Mutating a minibinder against a MarR family regulator

The binder covered a surface of helix, strand and loop on a DNA-binding MarR family transcriptional regulator from Rhodospirillales. This surface was rich in arginine, with small nonpolar side chains among the charges.

Target sequence: MTTQDPIPPDAPHPRCDACATGQPAPTAPDPPSGAAGTTDGEDAGAARVLRLETFLPYRLSVLANTISHAVALAYRDRFGLGVAEWRVMATLGERSAAPPSPAETPPCANTVAARTAMDKVQVSRAIARMITAGLVSRAPDPHDRRRAILSLTPEGRAIYERIVPAALDYEQRLMALLTDSERACLSRLIDKLMTNARSVEGATPADLTPPR

Starting binder, a three-helix minibinder: SDELFERLIREAPGENFDEEIFKMMARDQLAEEDSGDLSDEEFEEKVEEYGEKYYKRYKEYWRRR

In silico complex, binder last:
Amino acid sequence: MTTQDPIPPDAPHPRCDACATGQPAPTAPDPPSGAAGTTDGEDAGAARVLRLETFLPYRLSVLANTISHAVALAYRDRFGLGVAEWRVMATLGERSAAPPSPAETPPCANTVAARTAMDKVQVSRAIARMITAGLVSRAPDPHDRRRAILSLTPEGRAIYERIVPAALDYEQRLMALLTDSERACLSRLIDKLMTNARSVEGATPADLTPPR
Amino acid sequence: SDELFERLIREAPGENFDEEIFKMMARDQLAEEDSGDLSDEEFEEKVEEYGEKYYKRYKEYWRRR
Repeated sequence: MTTQDPIPPDAPHPRCDACATGQPAPTAPDPPSGAAGTTDGEDAGAARVLRLETFLPYRLSVLANTISHAVALAYRDRFGLGVAEWRVMATLGERSAAPPSPAETPPCANTVAARTAMDKVQVSRAIARMITAGLVSRAPDPHDRRRAILSLTPEGRAIYERIVPAALDYEQRLMALLTDSERACLSRLIDKLMTNARSVEGATPADLTPPR
Repeated sequence: SDELFERLIREAPGENFDEEIFKMMARDQLAEEDSGDLSDEEFEEKVEEYGEKYYKRYKEYWRRR
């Protein structure tokens, strides 16, 4: 009955991607009732209601899940890859398609984890499965023998090259309703949010810090 | 560092990982933690040691289950 692939572990991955299966972000316990008289406000006196349709972290999670589901059509059923394996493949495929610049670090497992914002254990498991399946190989870094670098095998590269056109086609269709100006603005806003999200990651919200 | 290995062991039911996977993770962890105090030979010895240690734990953990 339960012959599904091994259940992903309960890794303590950050909030946004732990629910890539379409589950909502951490629950707001009440429905978004429009409490009468609540202003759209900046007002400090407003009731503390988390409205999901305007709570940006939730909206981004839903959008990311929707997009991930659609991109998965390009790799899951045809090639038996999970999302973690696709992210490893995409990270490796991007680099080996062009000569690395002199400043580029050759890809290793830590590079993959940082690039994809994936939990290190999930990355290690995905890489291990791909090595066993003959899609990824590793070798010592010739410039730092303490490091191992990862690359796609010829079989892995062939699969990557079959997935990429479908993924790029989806991206074009997804972006079709945006003007060039809106695309540029979106890119800048994503960069700003990513930078600030990393800056505030260690901050403890005042409400969750024990009183002094 | 041991926490990542223990999670890898616990979270891999039915994965059938071999010893080289554990050596891979050991190398990555040791290289990240490397303060420069180890000679190259000492580094490689620790990679082999940790890889073998956690592979044996992996096999034992799932053998009984």

All structures and effects described here are computational predictions, plausible but untested by experiment. Each design was made from the current lead, initially the starting binder, and compared with it. The binder had 65 residues, so residues numbered above 100 are the target's.

The first design changed Q to G at position 29, which had no lasting target contact, and F to K at position 43, which lay against R146. It was a far poorer predicted binder and could not be placed reliably on the target. Lysine may have repelled R146, and glycine may have weakened the binder's second helix.

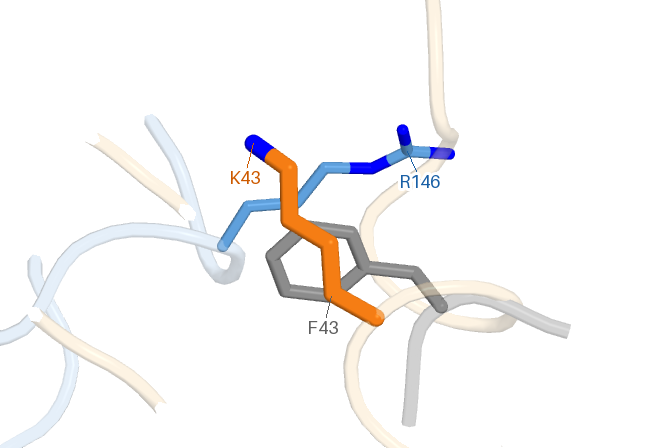
F to K at position 43 near target R146, overlaid on the earlier pose, with the old side chain gray, the new one orange and target residues blue. In every panel, a dashed line is a polar contact in that particular model; the text goes by what most predictions agree on, which may be fewer bonds.

Next came L to M at position 4, which grazed K120 and V121, and I to R at position 21, which rested on A128. The pair was predicted to be strongly deleterious, leaving the binding mode uncertain. Arginine probably suited the nonpolar spot at A128 badly.

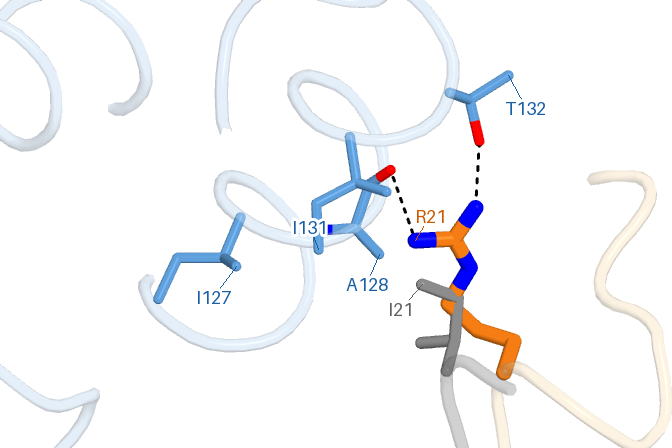
I to R at position 21, with target I127, A128, I131 and T132.

Another design changed E to L at position 11, E to R at position 15 and Q to E at position 29. E11 had a backbone hydrogen bond with R125, E15 formed salt bridges with R125 and R129, and Q29 was free. Predicted binding was far poorer, with no dependable placement. Reversing the charge beside two arginines was the likeliest cause.

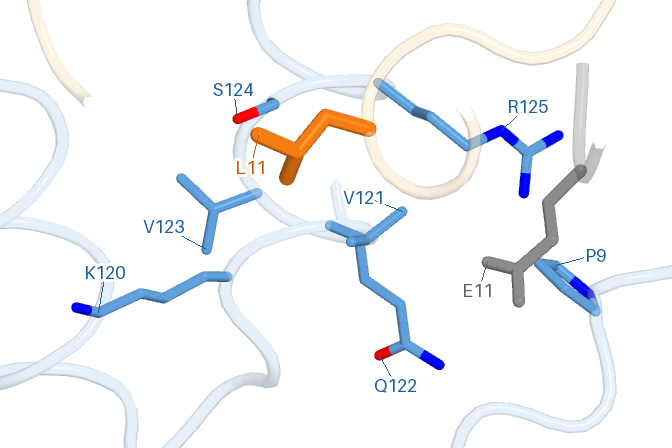
E to L at position 11, overlaid on the earlier pose near target V121, Q122 and R125.

L to F at position 4, the site grazing K120 and V121, was paired with E to D at position 60, which had no steady contact. This was a better predicted binder and became the current lead. F4 lay against K120, V121 and S124, while D60 stayed clear, suggesting that the larger ring filled space leucine had left. Elsewhere, M24 traded I127 for I131, M25 reached S124 and E32 reached N110.

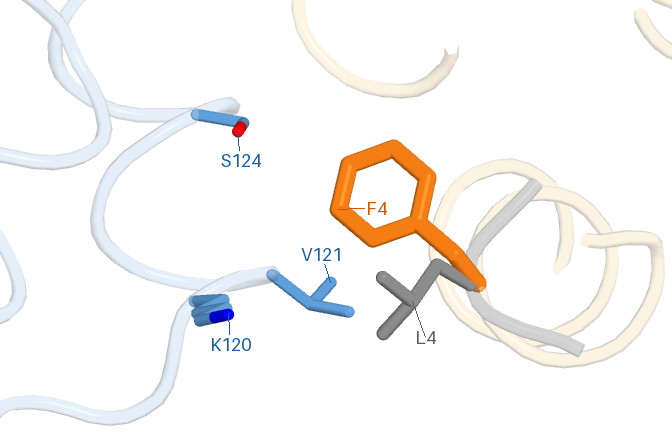
L to F at position 4, with target K120, V121 and S124.

The following design changed F to D at position 4, in that same patch, and F to Y at position 43, against R146. The prediction was strongly deleterious, and no trustworthy arrangement emerged. A short, charged aspartate was presumably a poor cover for V121.

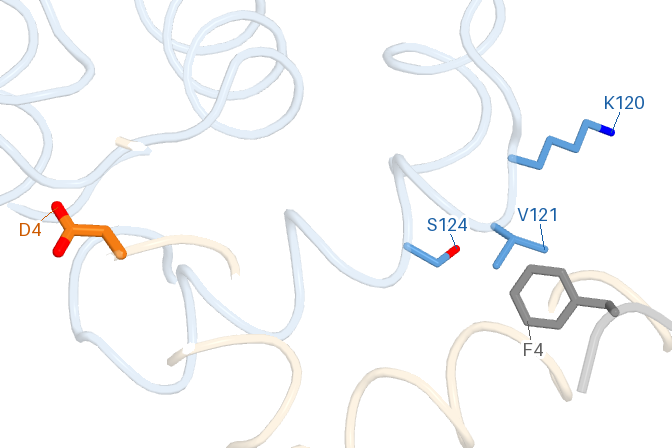
F to D at position 4, overlaid on the earlier pose near target K120, V121 and S124.

P to A at position 13, a loop residue without steady contacts, came with R to Q at position 27, whose positive charge sat near R138. Together they were predicted to be beneficial, and this design became the current lead. Q27 hydrogen bonded to the R146 backbone, while A13 remained off the target. S35 gained a backbone hydrogen bond with R146 and D34 lost its salt bridge there. Relief of charge repulsion plausibly helped.

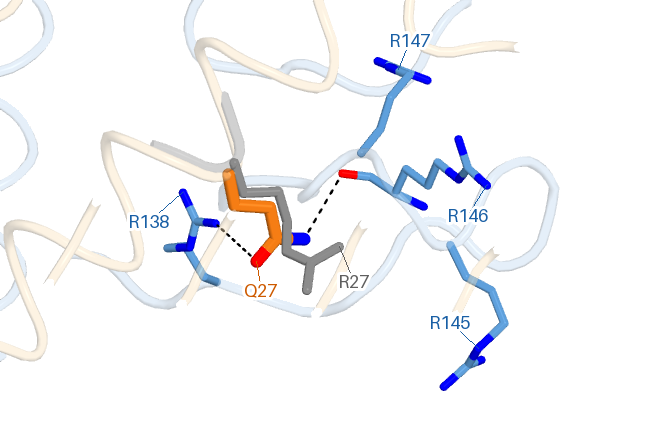
R to Q at position 27, with target R138, R145, R146 and R147.

Then came L to F at position 8, D to E at position 28 and F to H at position 43. L8 touched V121 and R125, D28 formed a salt bridge with R138, and F43 lay on R146. The result was a poorer predicted binder. F8 added S124 and H43 kept R146, but E28 left R138 and only brushed C108, A109 and A148. Losing that bridge, and the one from E15 to R125, may have outweighed the extra packing.

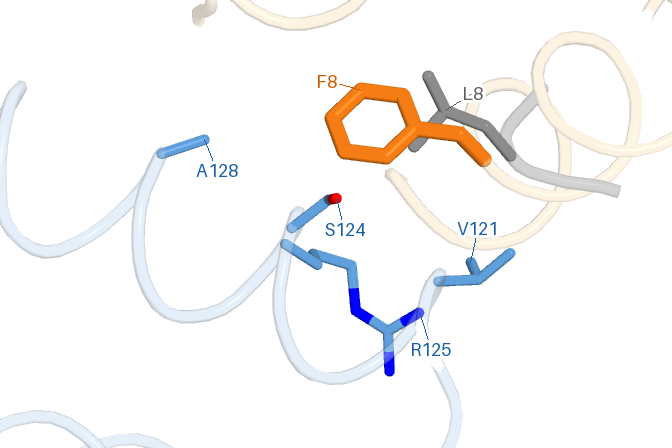
L to F at position 8, with target V121, S124, R125 and A128.

E to P at position 15, the partner of R125 and R129, was combined with M to A at position 24, which touched I131 and R138. These mutations were predicted to be deleterious. P15 made no steady contact, and A24 kept R138, adding a backbone hydrogen bond, but lost I131. The missing salt bridges probably mattered.

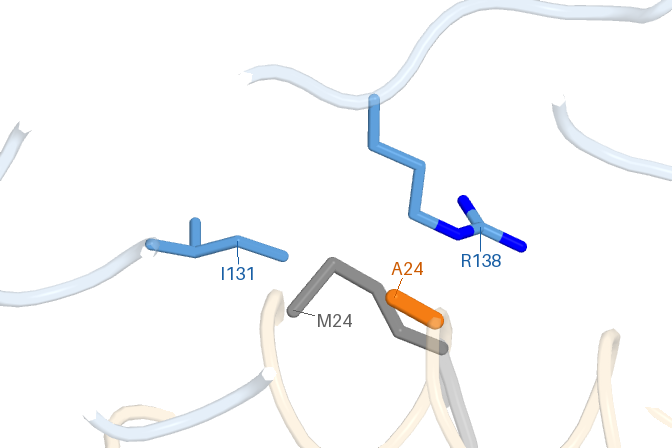
M to A at position 24, with target I131 and R138.

The next design changed E to N at position 11, which lay along R125 and near the like charge of D119, and F to K at position 17, which covered R125, A128 and R129. Predicted binding fell sharply. The binder shifted, N11 lost contact, K17 only skimmed T132, and R7 lost its salt bridge with D119. Replacing a ring with a positive charge between two arginines likely unseated it.

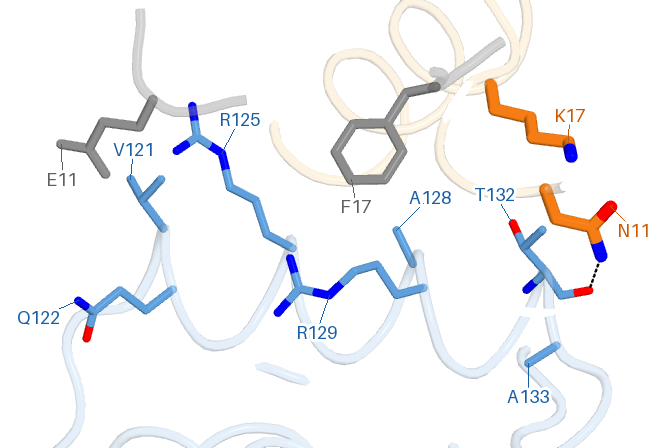
F to K at position 17 and E to N at position 11, with target V121, R125, A128, R129 and T132.

E to D at position 20, D to G at position 34 and R to S at position 64 all replaced residues without steady target contacts. The combination was predicted to be neutral and was not kept. The new residues also stayed off the target, which probably explained the indifference.

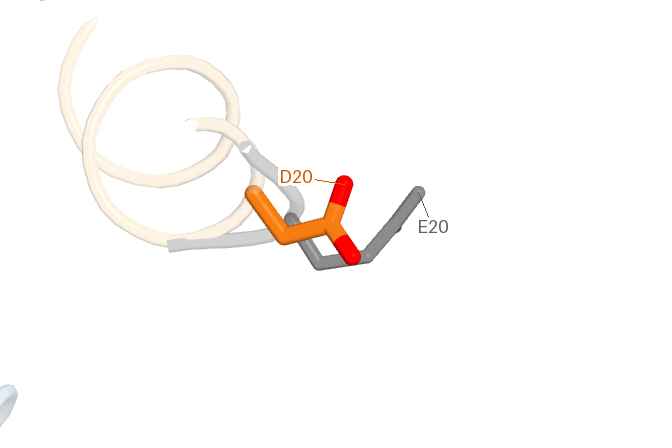
E to D at position 20, with no target residue near enough to draw.

A further design changed L to A at position 8, M to A at position 25 and E to S at position 32. L8 touched V121 and R125, M25 touched S124, and E32 lay against N110 while forming a salt bridge with K120. It was a much poorer predicted binder. The alanines scarcely reached V121 and S124, and S32 offered K120 only a hydrogen bond. Shortening all three probably left the interface underfilled.

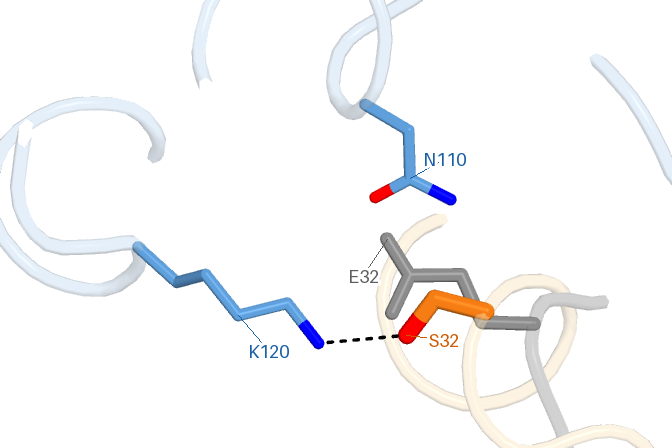
E to S at position 32, with target N110 and K120.

E to Q at position 11, alongside R125, accompanied M to E at position 24, against I131 and R138. This pair was predicted to be highly deleterious, and its position on the target was unresolved. A charge beside nonpolar I131 seemed the likelier problem, even with R138 nearby.

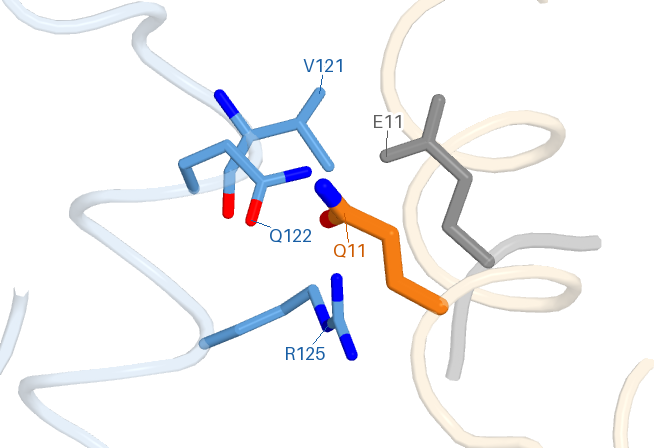
E to Q at position 11, overlaid on the earlier pose near target V121, Q122 and R125.

E to Q at position 15, which bridged R125 and R129, was tried with F to W at position 43, on R146. The design was a poorer predicted binder. Q15 still touched R129 and W43 still touched R146, but both salt bridges were gone, suggesting that the charge at position 15 mattered beyond its shape.

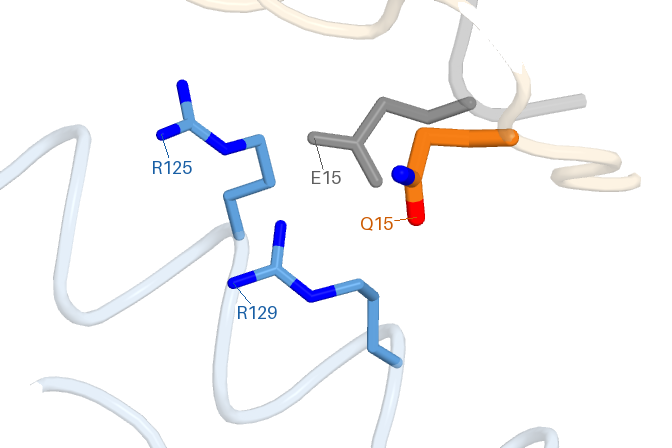
E to Q at position 15, with target R125 and R129.

Next were A to S at position 12, which grazed R125, M to I at position 25, on S124, and W to Q at position 62, which had no steady contact. The set was predicted to be beneficial and became the current lead. S12 hydrogen bonded to R125, I25 kept S124 and Q62 stayed clear, while F4 lost S124. The new bond or isoleucine's fit may have helped, but the contacts did not settle which mutation mattered.

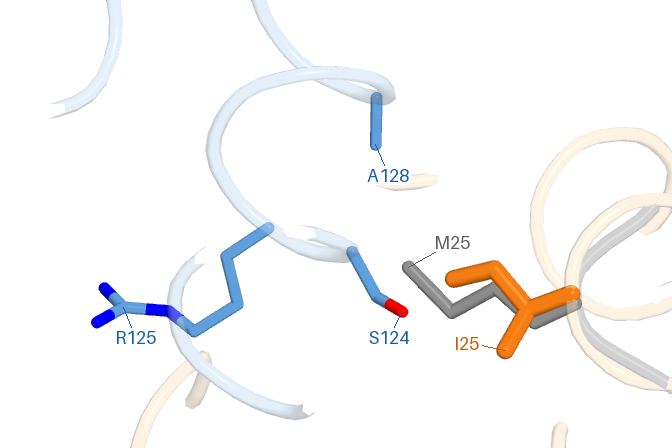
M to I at position 25, with target S124, R125 and A128.

Another design changed F to V at position 4, on K120 and V121, E to K at position 15, paired with R125 and R129, and F to Y at position 43, on R146. It proved a far poorer predicted binder. V4 kept only V121, K15 touched R129 without either salt bridge, and Y43 remained on R146. The S12 and Q27 hydrogen bonds also disappeared. Reduced packing and reversed charge probably both hurt.

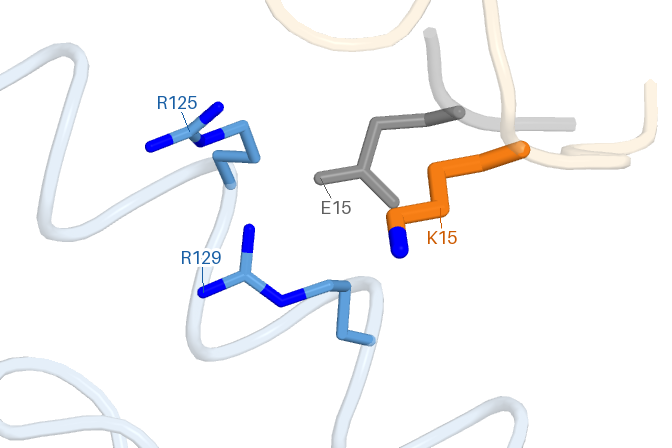
E to K at position 15, with target R125 and R129.

E to L at position 11, along R125, was joined by S to A at position 39, which had a backbone hydrogen bond with R146. The predicted effect was neutral, and the current lead stood. L11 preserved both the packing and the backbone bond with R125, so the acid appeared dispensable here. A39 only brushed R146.

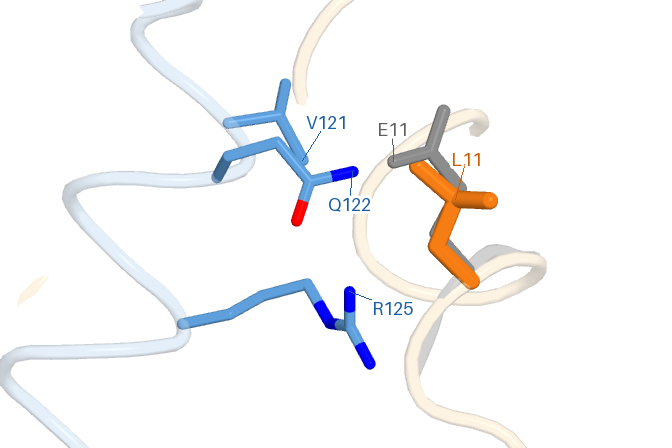
E to L at position 11, with target V121, Q122 and R125.

S to A at position 12, hydrogen bonded to R125, came with L to A at position 38, which had a backbone hydrogen bond with R146. Predicted binding was essentially unchanged, and neither mutation was kept. A12 rested against R125, and A38 retained the backbone bond. The serine's hydrogen bond therefore seemed less important than it had looked.

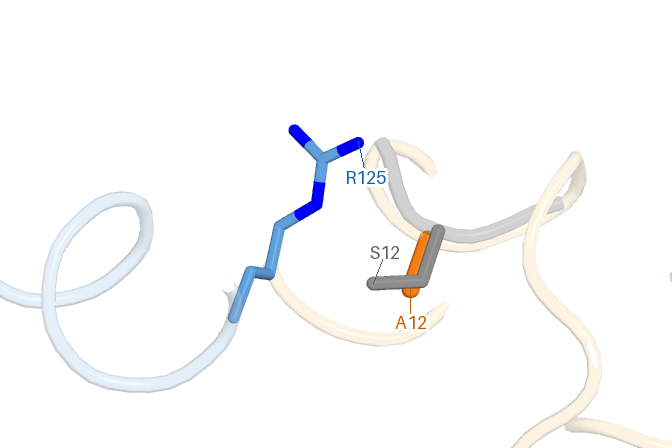
S to A at position 12, with target R125.

E to Q at position 11 was then combined with F to M at position 17 and Q to N at position 27. E11 lay along R125, F17 covered R125, A128 and R129, and Q27 hydrogen bonded to the R146 backbone. These mutations were predicted to be deleterious. Q11 and N27 kept those contacts, but M17 made no steady ones, and I21 and I25 slipped off A128 and S124. Loss of the aromatic ring was the probable cause.

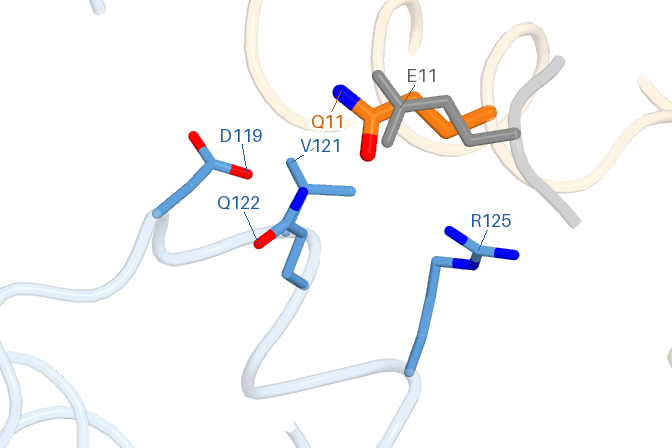
E to Q at position 11, with target D119, V121, Q122 and R125.

The best design overall was the one that introduced I25. It carried F4, S12, A13, I25, Q27, D60 and Q62, and was a far better predicted binder than the start, with a confidently modelled interface.

Final binder: SDEFFERLIRESAGENFDEEIFKMIAQDQLAEEDSGDLSDEEFEEKVEEYGEKYYKRYKDYQRRR

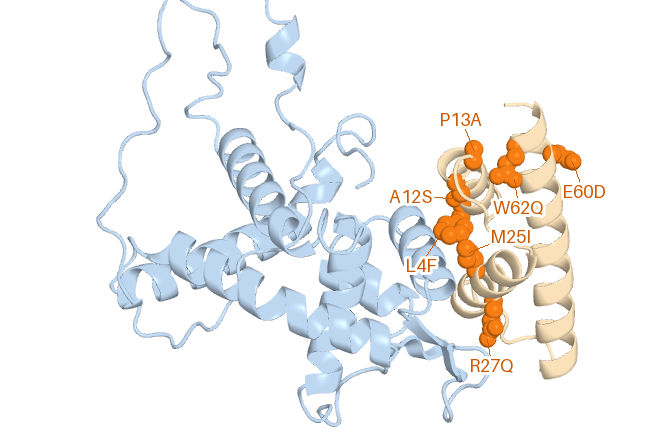
The whole final complex, with the target pale blue, the binder pale orange and side chains that differ from the start as orange spheres.

Although mutations were always tested in groups, the predictions favored acids facing the target's basic residues: E15 at R125 and R129, D28 at R138, E32 at K120 and D40 at R146. R7 supplied the opposite charge for D119. They also favored phenylalanine at position 4, over K120 and V121, and at position 17, across R125, A128 and R129, with substantial nonpolar side chains at positions 8, 21, 24 and 25. Around R146, they favored neutral Q27, backbone hydrogen bonds from the binder's second loop, and F43, which no design improved upon. Positions 11, 12, 38 and 39 tolerated some change. The predictions disfavored positive charges beside the target's arginines, charges on its nonpolar patches, and shrinking the side chains that covered its helix.